Side-chain replacements in an antibody Fv against an ArsR-type protein

The target, an HTH ArsR-type domain-containing protein from unclassified Caldithrix, possibly one domain of it: MISDLHEFFKALGDFTRLRIINLLIHLPALNVNDLCAILNQPQSKISRHLNVLRNTKWVIFTRRDKWIYYKVNPEVNQLLLNVLKEIFQGHLQYESDLKNARSKYGNELMKKQIT

The starting antibody Fv: VH: QVQLTESGPGLVAPSQSLSITCTVSGFSLTSYDVHWVRQPPGKGLEWLVVILWDDDKSYNSALKSRLSISKDNSKSQVFLKMNSLQTDDTAMYYCARESYEFYWGQGTTLTVSS VL: DIELTQSPATLSVTPGDSVSLSCRASQSVDDHLHWYQQKSHESPRLLIKYATTLVSGIPSRFSGSGSGTDFTLSINSVETEDFGMYFCQQIHSGELTFGGGTKLEIK

A model of the two together, with the target as the first chain:
Amino acid sequence: MISDLHEFFKALGDFTRLRIINLLIHLPALNVNDLCAILNQPQSKISRHLNVLRNTKWVIFTRRDKWIYYKVNPEVNQLLLNVLKEIFQGHLQYESDLKNARSKYGNELMKKQIT
Amino acid sequence: QVQLTESGPGLVAPSQSLSITCTVSGFSLTSYDVHWVRQPPGKGLEWLVVILWDDDKSYNSALKSRLSISKDNSKSQVFLKMNSLQTDDTAMYYCARESYEFYWGQGTTLTVSS
Amino acid sequence: DIELTQSPATLSVTPGDSVSLSCRASQSVDDHLHWYQQKSHESPRLLIKYATTLVSGIPSRFSGSGSGTDFTLSINSVETEDFGMYFCQQIHSGELTFGGGTKLEIK
Repeated sequence: MISDLHEFFKALGDFTRLRIINLLIHLPALNVNDLCAILNQPQSKISRHLNVLRNTKWVIFTRRDKWIYYKVNPEVNQLLLNVLKEIFQGHLQYESDLKNARSKYGNELMKKQIT
Repeated sequence: QVQLTESGPGLVAPSQSLSITCTVSGFSLTSYDVHWVRQPPGKGLEWLVVILWDDDKSYNSALKSRLSISKDNSKSQVFLKMNSLQTDDTAMYYCARESYEFYWGQGTTLTVSS
Repeated sequence: DIELTQSPATLSVTPGDSVSLSCRASQSVDDHLHWYQQKSHESPRLLIKYATTLVSGIPSRFSGSGSGTDFTLSINSVETEDFGMYFCQQIHSGELTFGGGTKLEIK
């Protein structure tokens, strides 16, 4: 499925895309508005980066309650995702993003995550 | 290889219920969403329902009162039920997996006739 | 719901002609629009994903353009195998919807 490894790994070469990936590794799915609010970034910027992540097969989307949500592509190697989780740990921005997500969207995000 | 195969009754009388099964292989129902889409003879495609990887569901609002969907992740099966069939429910019924695009089954024909 | 209006309903052409098929959405779907070909008694075949991206294995004479509400599928130099139905599909929001289709037929 992921056959263009060069483009796949090049997608990691952007700070905003790494922040998005970190959130999506830890949370089951987020829409564009969630990402904008959590990352404090404009919608046009988040949408452009999501298009890159989609085109490089990092994310797929799903439809919930009339909204498009993004999640990590199930075909991404799980060992790689576990390594990324370990690498993000201890880096201030990525930890802050997760804290922000849980505090701003705790009830709604936790309900969807749990199920 | 991703495969989806629909199986159903073929012919059903009006006012009865449709039950069709989508059997999938090459992917897990815990990772991907599955849709049902129908196509009446000589007409366009109509989306019916989706069941998400986490078992959440979304329905075509015009048909919601007649539709139900469920799945068995361990058997790799998705089940569609439609009640109160009428002759205009005659169509080809497809299941499809969504990721970057739809991966379609071959479809199963339903004829609603007395 | 987002309505997709395809035009023309039927397009009669001679092989070798170049054609454009239109799909118009009732509200913006960004680039979340797919184009399908469907021949008689077959499942839909994806041609273009996300408005402009040619699917692997689809001939390069097919191309897609547009974003927002106006989308075009172009076929340069139609071949006899290209005759059939063409549908657009939006995957942006709400209930998934399909266009009514354009029939491409031999003149």

The site centers on the target's strand residues Ile60 to Arg64, flanked by loops bearing Pro28, Lys66 and Pro74 and by Arg54 on a helix. Binder residues are marked HC (heavy chain) or LC (light chain), and unmarked residues are the target's. Numbering is sequential along each chain. Every structure and binding outcome here comes from computation, not experiment. Each trial is compared with the parent, the best design so far, which stays in place unless a variant beats it.

Trial 1. HC Tyr32His, in CDR-H1, is predicted to destabilize the complex. Tyrosine lies against Ile60 and Pro74 and hydrogen-bonds to Glu75, whereas histidine keeps only Pro74. The smaller ring probably cannot span this patch.

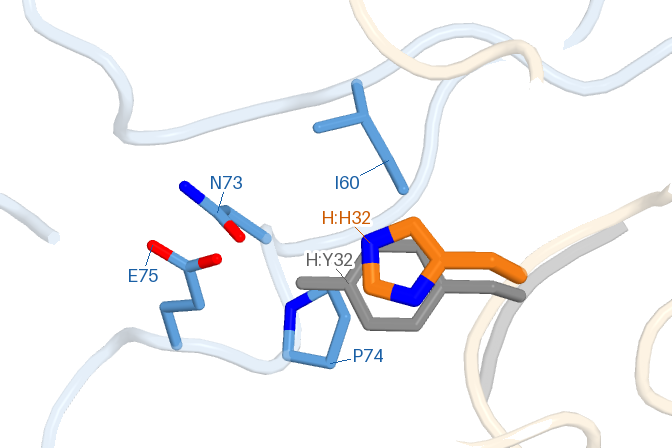
HC Tyr32His near Ile60, Pro74 and Glu75, with the old side chain gray, the new one orange and target residues blue. Only one of the repeated predictions is pictured each time, with dashes for its possible hydrogen bonds; the text counts only contacts that most of the models share.

Trial 2. With HC Leu52Glu in CDR-H2 and LC Asp31Glu in CDR-L1, predicted affinity is much lower. In the parent, the leucine rests against Arg63 and Arg64, and the aspartate forms a salt bridge with Arg54. The variant has no reliable binding pose, so its contacts are unknown, and either replacement could be responsible.

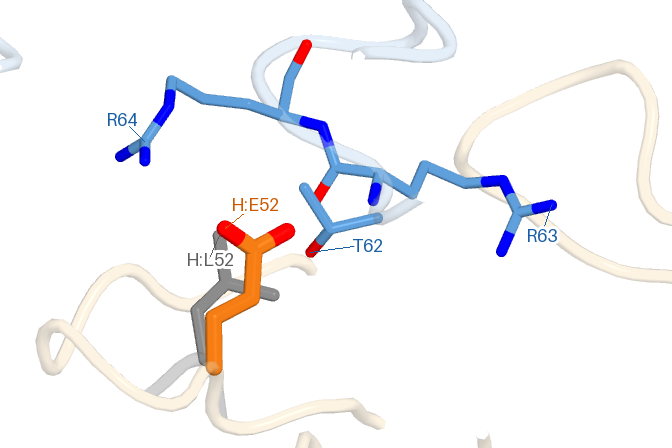
HC Leu52Glu overlaid on the parent's pose, with Thr62, Arg63 and Arg64.

Trial 3. HC Tyr100Ile in CDR-H3 and LC Ile91Glu in CDR-L3 are together predicted to destabilize the complex severely. The tyrosine lies among Arg54, Lys57, Val59, Ile60 and Asn73, hydrogen-bonding to Asn73 and the Lys57 backbone. LC Ile91 contacts Phe61, and its backbone bonds to Arg63. No dependable pose emerges. A charge beside Phe61 may be costly, but the effects cannot be separated.

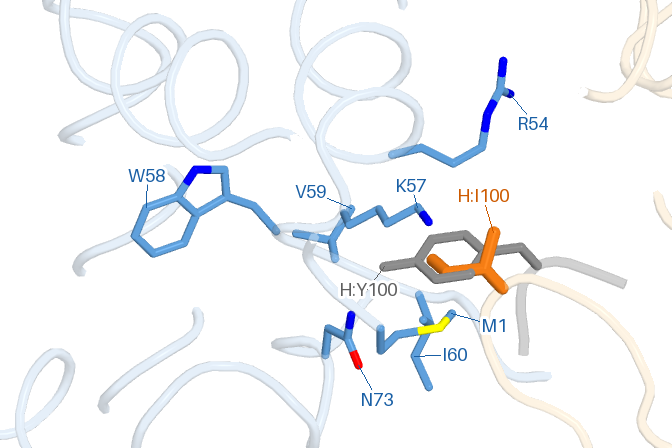
HC Tyr100Ile overlaid on the parent's pose, with Arg54, Lys57, Val59, Ile60 and Asn73.

Trial 4. LC Ile91Leu gives a far lower predicted affinity. The model cannot place this variant with confidence, although leucine matches isoleucine in size and nonpolar character. The fit against Phe61 may depend on isoleucine's branching close to the backbone.

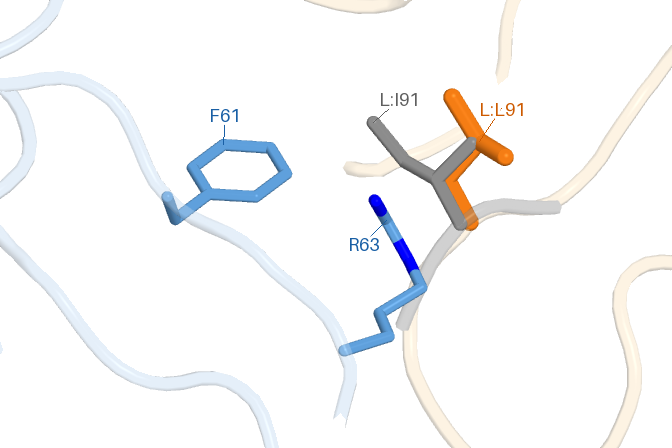
LC Ile91Leu beside Phe61 and Arg63.

Trial 5. HC Asp54Thr, in CDR-H2, is predicted to destabilize the complex greatly. Aspartate makes a salt bridge with Arg64 that neutral threonine cannot supply, and the pose becomes uncertain. This suggests that the charge pair helps anchor the loop.

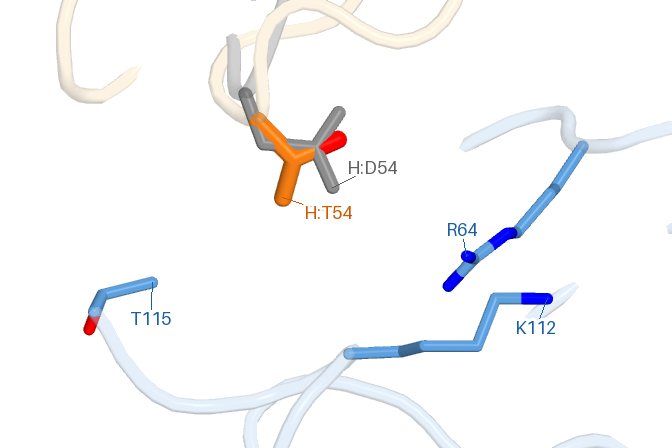
HC Asp54Thr with Arg64, Lys112 and Thr115.

Trial 6. For HC Leu52Asp, predicted affinity falls sharply. An acid might seem a natural partner for Arg63 and Arg64, which the leucine touches, yet no credible pose results. HC Asp33, HC Asp54 and HC Asp56 already serve this region, and another carboxylate may be repelled or poorly solvated.

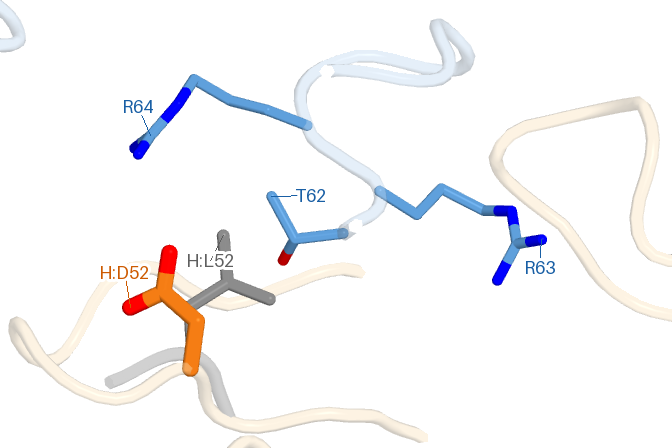
HC Leu52Asp overlaid on the parent's pose, with Thr62, Arg63 and Arg64.

Trial 7. HC Tyr32Trp is predicted to stabilize the complex. Tryptophan gives up the hydrogen bond to Glu75 but lies against Ile60, Pro74 and Glu75. Taken with the histidine result, this suggests that a broad aromatic surface matters more here than that bond. The variant becomes the parent.

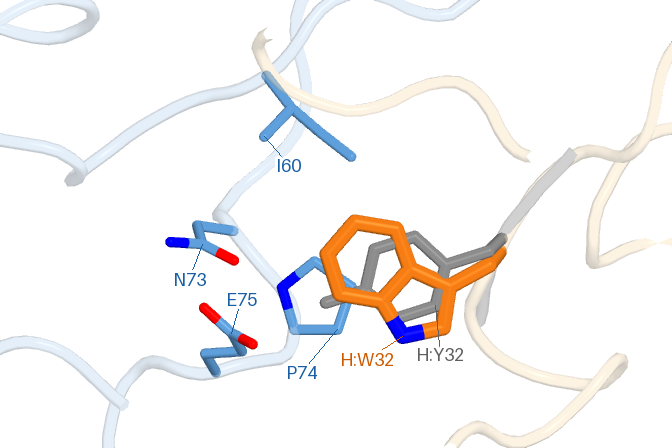
HC Tyr32Trp with Ile60, Pro74 and Glu75.

Trial 8. Combining LC His32Leu in CDR-L1 with LC Gly94Ser in CDR-L3 lowers predicted affinity. Leucine touches Phe61, as histidine does. Serine trades glycine's backbone-to-backbone hydrogen bond with Lys66 for simple contact and a bond to the Asp65 backbone. That trade may be unfavorable, though the leucine could also contribute.

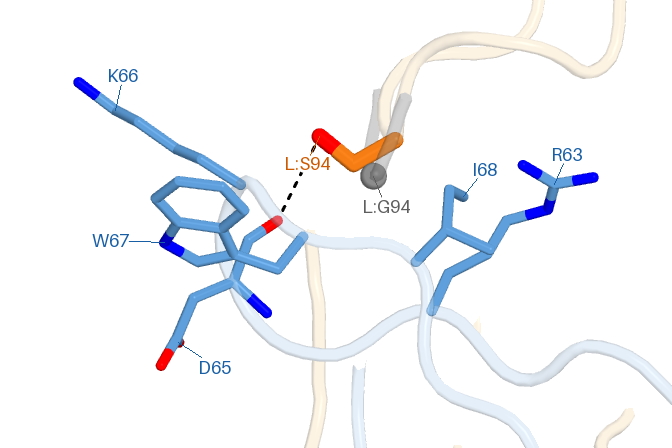
LC Gly94Ser beside Asp65 and Lys66.

Trial 9. HC Trp53Glu with HC Asp54Trp is predicted to destabilize the complex strongly. In the parent, HC Trp53 covers Pro28, Thr62 and Lys71, while HC Asp54 pairs with Arg64 and Lys112. The variant has no trustworthy pose. Moving the ring and the charge to each other's positions plausibly deprives both of their partners.

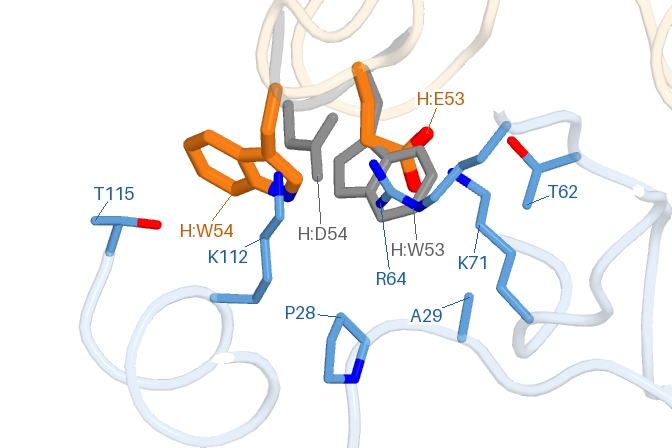
HC Trp53Glu and HC Asp54Trp overlaid on the parent's pose, with Pro28, Thr62, Arg64, Lys71 and Lys112.

Trial 10. With HC Ser99Gly and HC Tyr100Gly in CDR-H3, predicted affinity is higher. The tyrosine's extensive contacts vanish, and HC Gly100 only grazes Phe61. However, HC Gly99 forms a backbone-to-backbone hydrogen bond with Phe61, where serine has no steady contact. LC His32 also reaches Ile68, while bonds from HC Ser58 to Asp65 and LC Ser93 to Arg63 disappear. A smaller, more flexible loop may approach the strand more closely, though neither glycine can be credited alone. Both are carried forward.

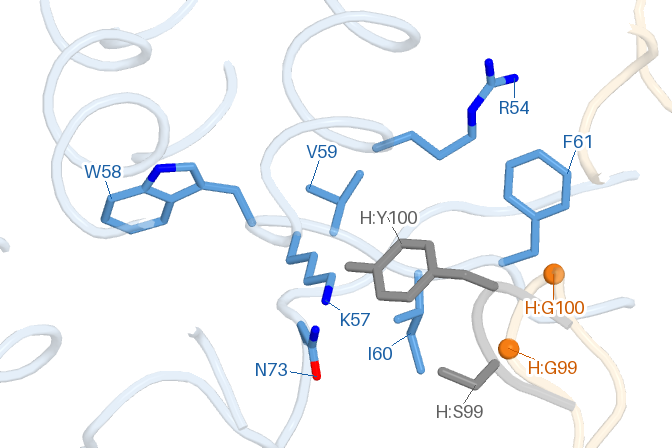
HC Ser99Gly and HC Tyr100Gly with Arg54, Lys57, Ile60, Phe61 and Asn73.

Trial 11. LC Gly94Asn is predicted to destabilize the complex substantially. The backbone bond to Lys66 is lost, and asparagine merely brushes Arg63 and Lys66. The pose shifts, separating HC Leu52 from Arg64 and HC Trp53 from Pro28 and Lys71. A side chain here seems to disturb even the other chain's fit.

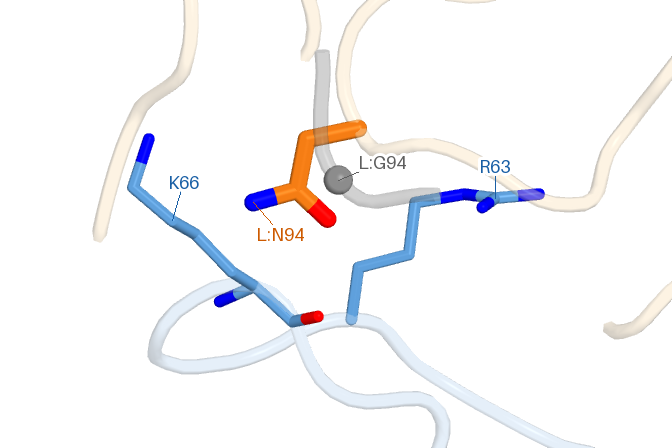
LC Gly94Asn beside Arg63 and Lys66.

Trial 12. LC Gly94Asp leaves predicted affinity far lower. Aspartate touches Lys66 and hydrogen-bonds to its backbone, but glycine's backbone-to-backbone bond is gone, as is the HC Leu52 contact with Arg64. Serine, asparagine and aspartate all lose that bond, which suggests that it needs a conformation or close approach that glycine allows.

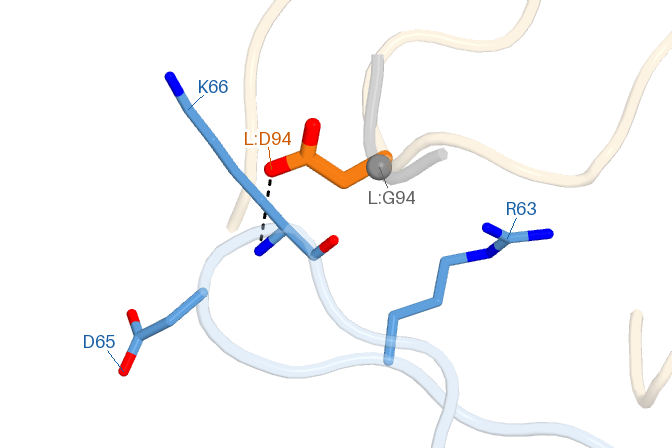
LC Gly94Asp with Arg63, Asp65 and Lys66.

Trial 13. HC Glu98Val in CDR-H3, paired with LC Ile91Glu, is predicted to destabilize the complex severely. Valine cannot keep the HC Glu98 salt bridge with Arg63, and LC Ile91 no longer offers a nonpolar surface to Phe61. The new glutamate apparently does not compensate, but the pose is too uncertain to show which loss dominates.

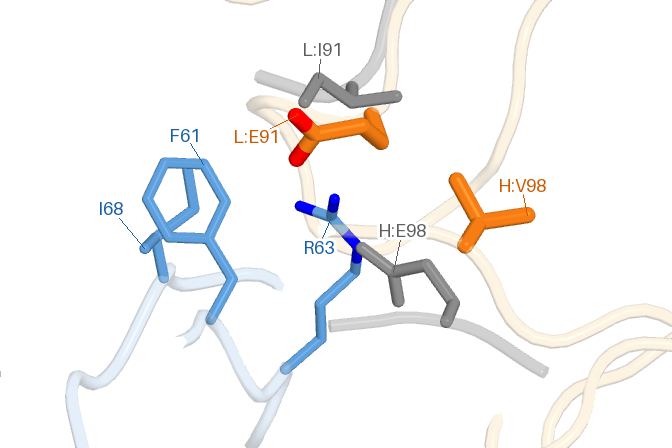
LC Ile91Glu and HC Glu98Val overlaid on the parent's pose, with Phe61, Arg63 and Ile68.

Trial 14. After LC Asp31Leu, predicted affinity is much lower. The salt bridge with Arg54 gives way to contact with Asn51. LC His32 gains a hydrogen bond to Tyr70, but HC Trp53 leaves Pro28 and HC Gly99 loses its bond to Phe61. The charge pair probably helps hold the whole Fv in position.

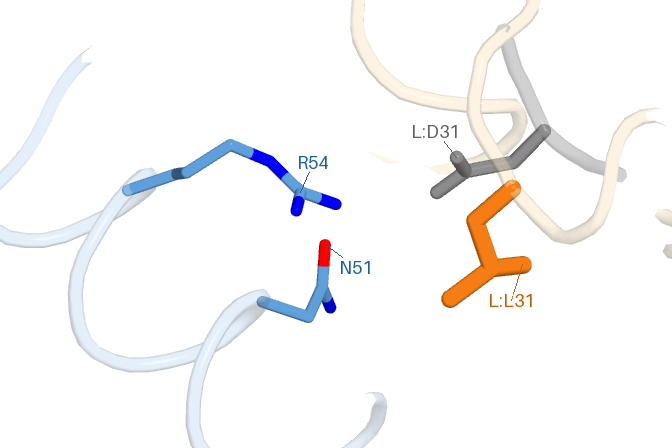
LC Asp31Leu with Asn51 and Arg54.

Trial 15. HC Gly99Asp and LC Asp31Gln are jointly predicted to destabilize the complex greatly. The new aspartate touches Ile60 instead of bonding to the Phe61 backbone, and glutamine finds no lasting partner in place of Arg54. LC His32 also leaves Ile68. HC Asp56 gains contact with Arg64, and the HC Ser58 and LC Ser93 bonds return, apparently without offsetting these losses. Either replacement may account for the drop.

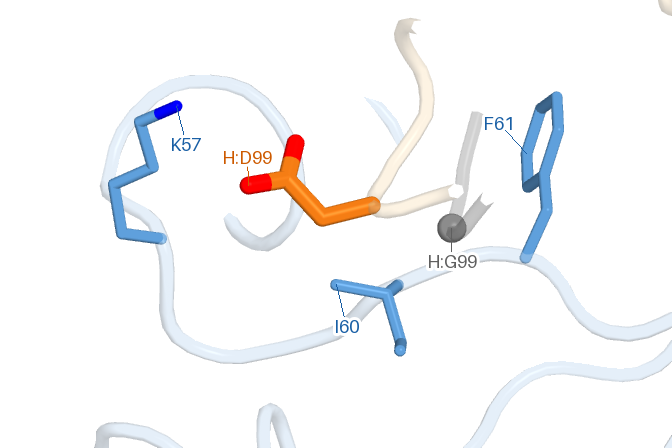
HC Gly99Asp with Lys57, Ile60 and Phe61.

Trial 16. HC Leu52Ala is predicted to stabilize the complex. Alanine gives up leucine's packing against Arg63 and Arg64, and only skims Thr62 and Arg63. Its neighbors gain, however: HC Asp33 settles against Thr62 and bonds to the Arg63 backbone, and HC Trp53 hydrogen-bonds to Thr62. A small, neutral side chain seems to make room for them without the charge penalty suspected for the acids. This replacement is kept.

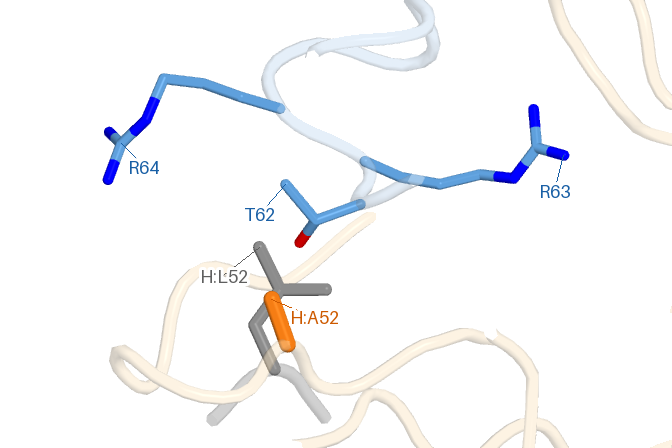
HC Leu52Ala with Thr62, Arg63 and Arg64.

The best design overall carries HC Tyr32Trp, HC Leu52Ala, HC Ser99Gly and HC Tyr100Gly, with the light chain unchanged. Its interface is confidently modelled, and its predicted affinity is far higher than that of the starting Fv.

Its sequences are: VH: QVQLTESGPGLVAPSQSLSITCTVSGFSLTSWDVHWVRQPPGKGLEWLVVIAWDDDKSYNSALKSRLSISKDNSKSQVFLKMNSLQTDDTAMYYCAREGGEFYWGQGTTLTVSS VL: DIELTQSPATLSVTPGDSVSLSCRASQSVDDHLHWYQQKSHESPRLLIKYATTLVSGIPSRFSGSGSGTDFTLSINSVETEDFGMYFCQQIHSGELTFGGGTKLEIK

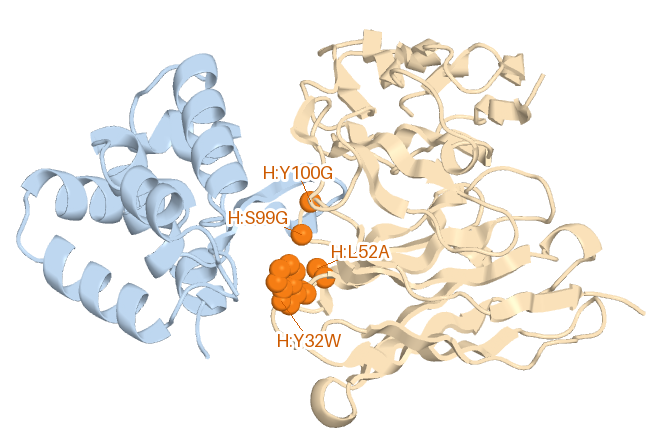
The whole final complex, with the target pale blue, the binder pale orange and side chains that differ from the start as orange spheres.

Against this target, the predictions favor a close approach to the strand from Ile60 to Arg64, with alanine at HC 52 and paired glycines at HC 99 and HC 100. Glycine is also favored at LC 94, for backbone bonding to Lys66. Nonpolar surface comes from tryptophan at HC 32 over Ile60 and Pro74, and from isoleucine at LC 91 against Phe61. The preferred acids are HC Asp54 for Arg64 and LC Asp31 for Arg54. HC Trp53 and the HC Glu98 salt bridge to Arg63 also belong to the modelled interface, though neither is tested alone.

The predictions argue against a smaller ring at HC 32, leucine at LC 91, added side chains at LC 94, and neutralizing the established salt bridges. They also disfavor an acid at HC 52, despite the arginines beside it: on this basic surface, negative charge appears to help only where it is well placed.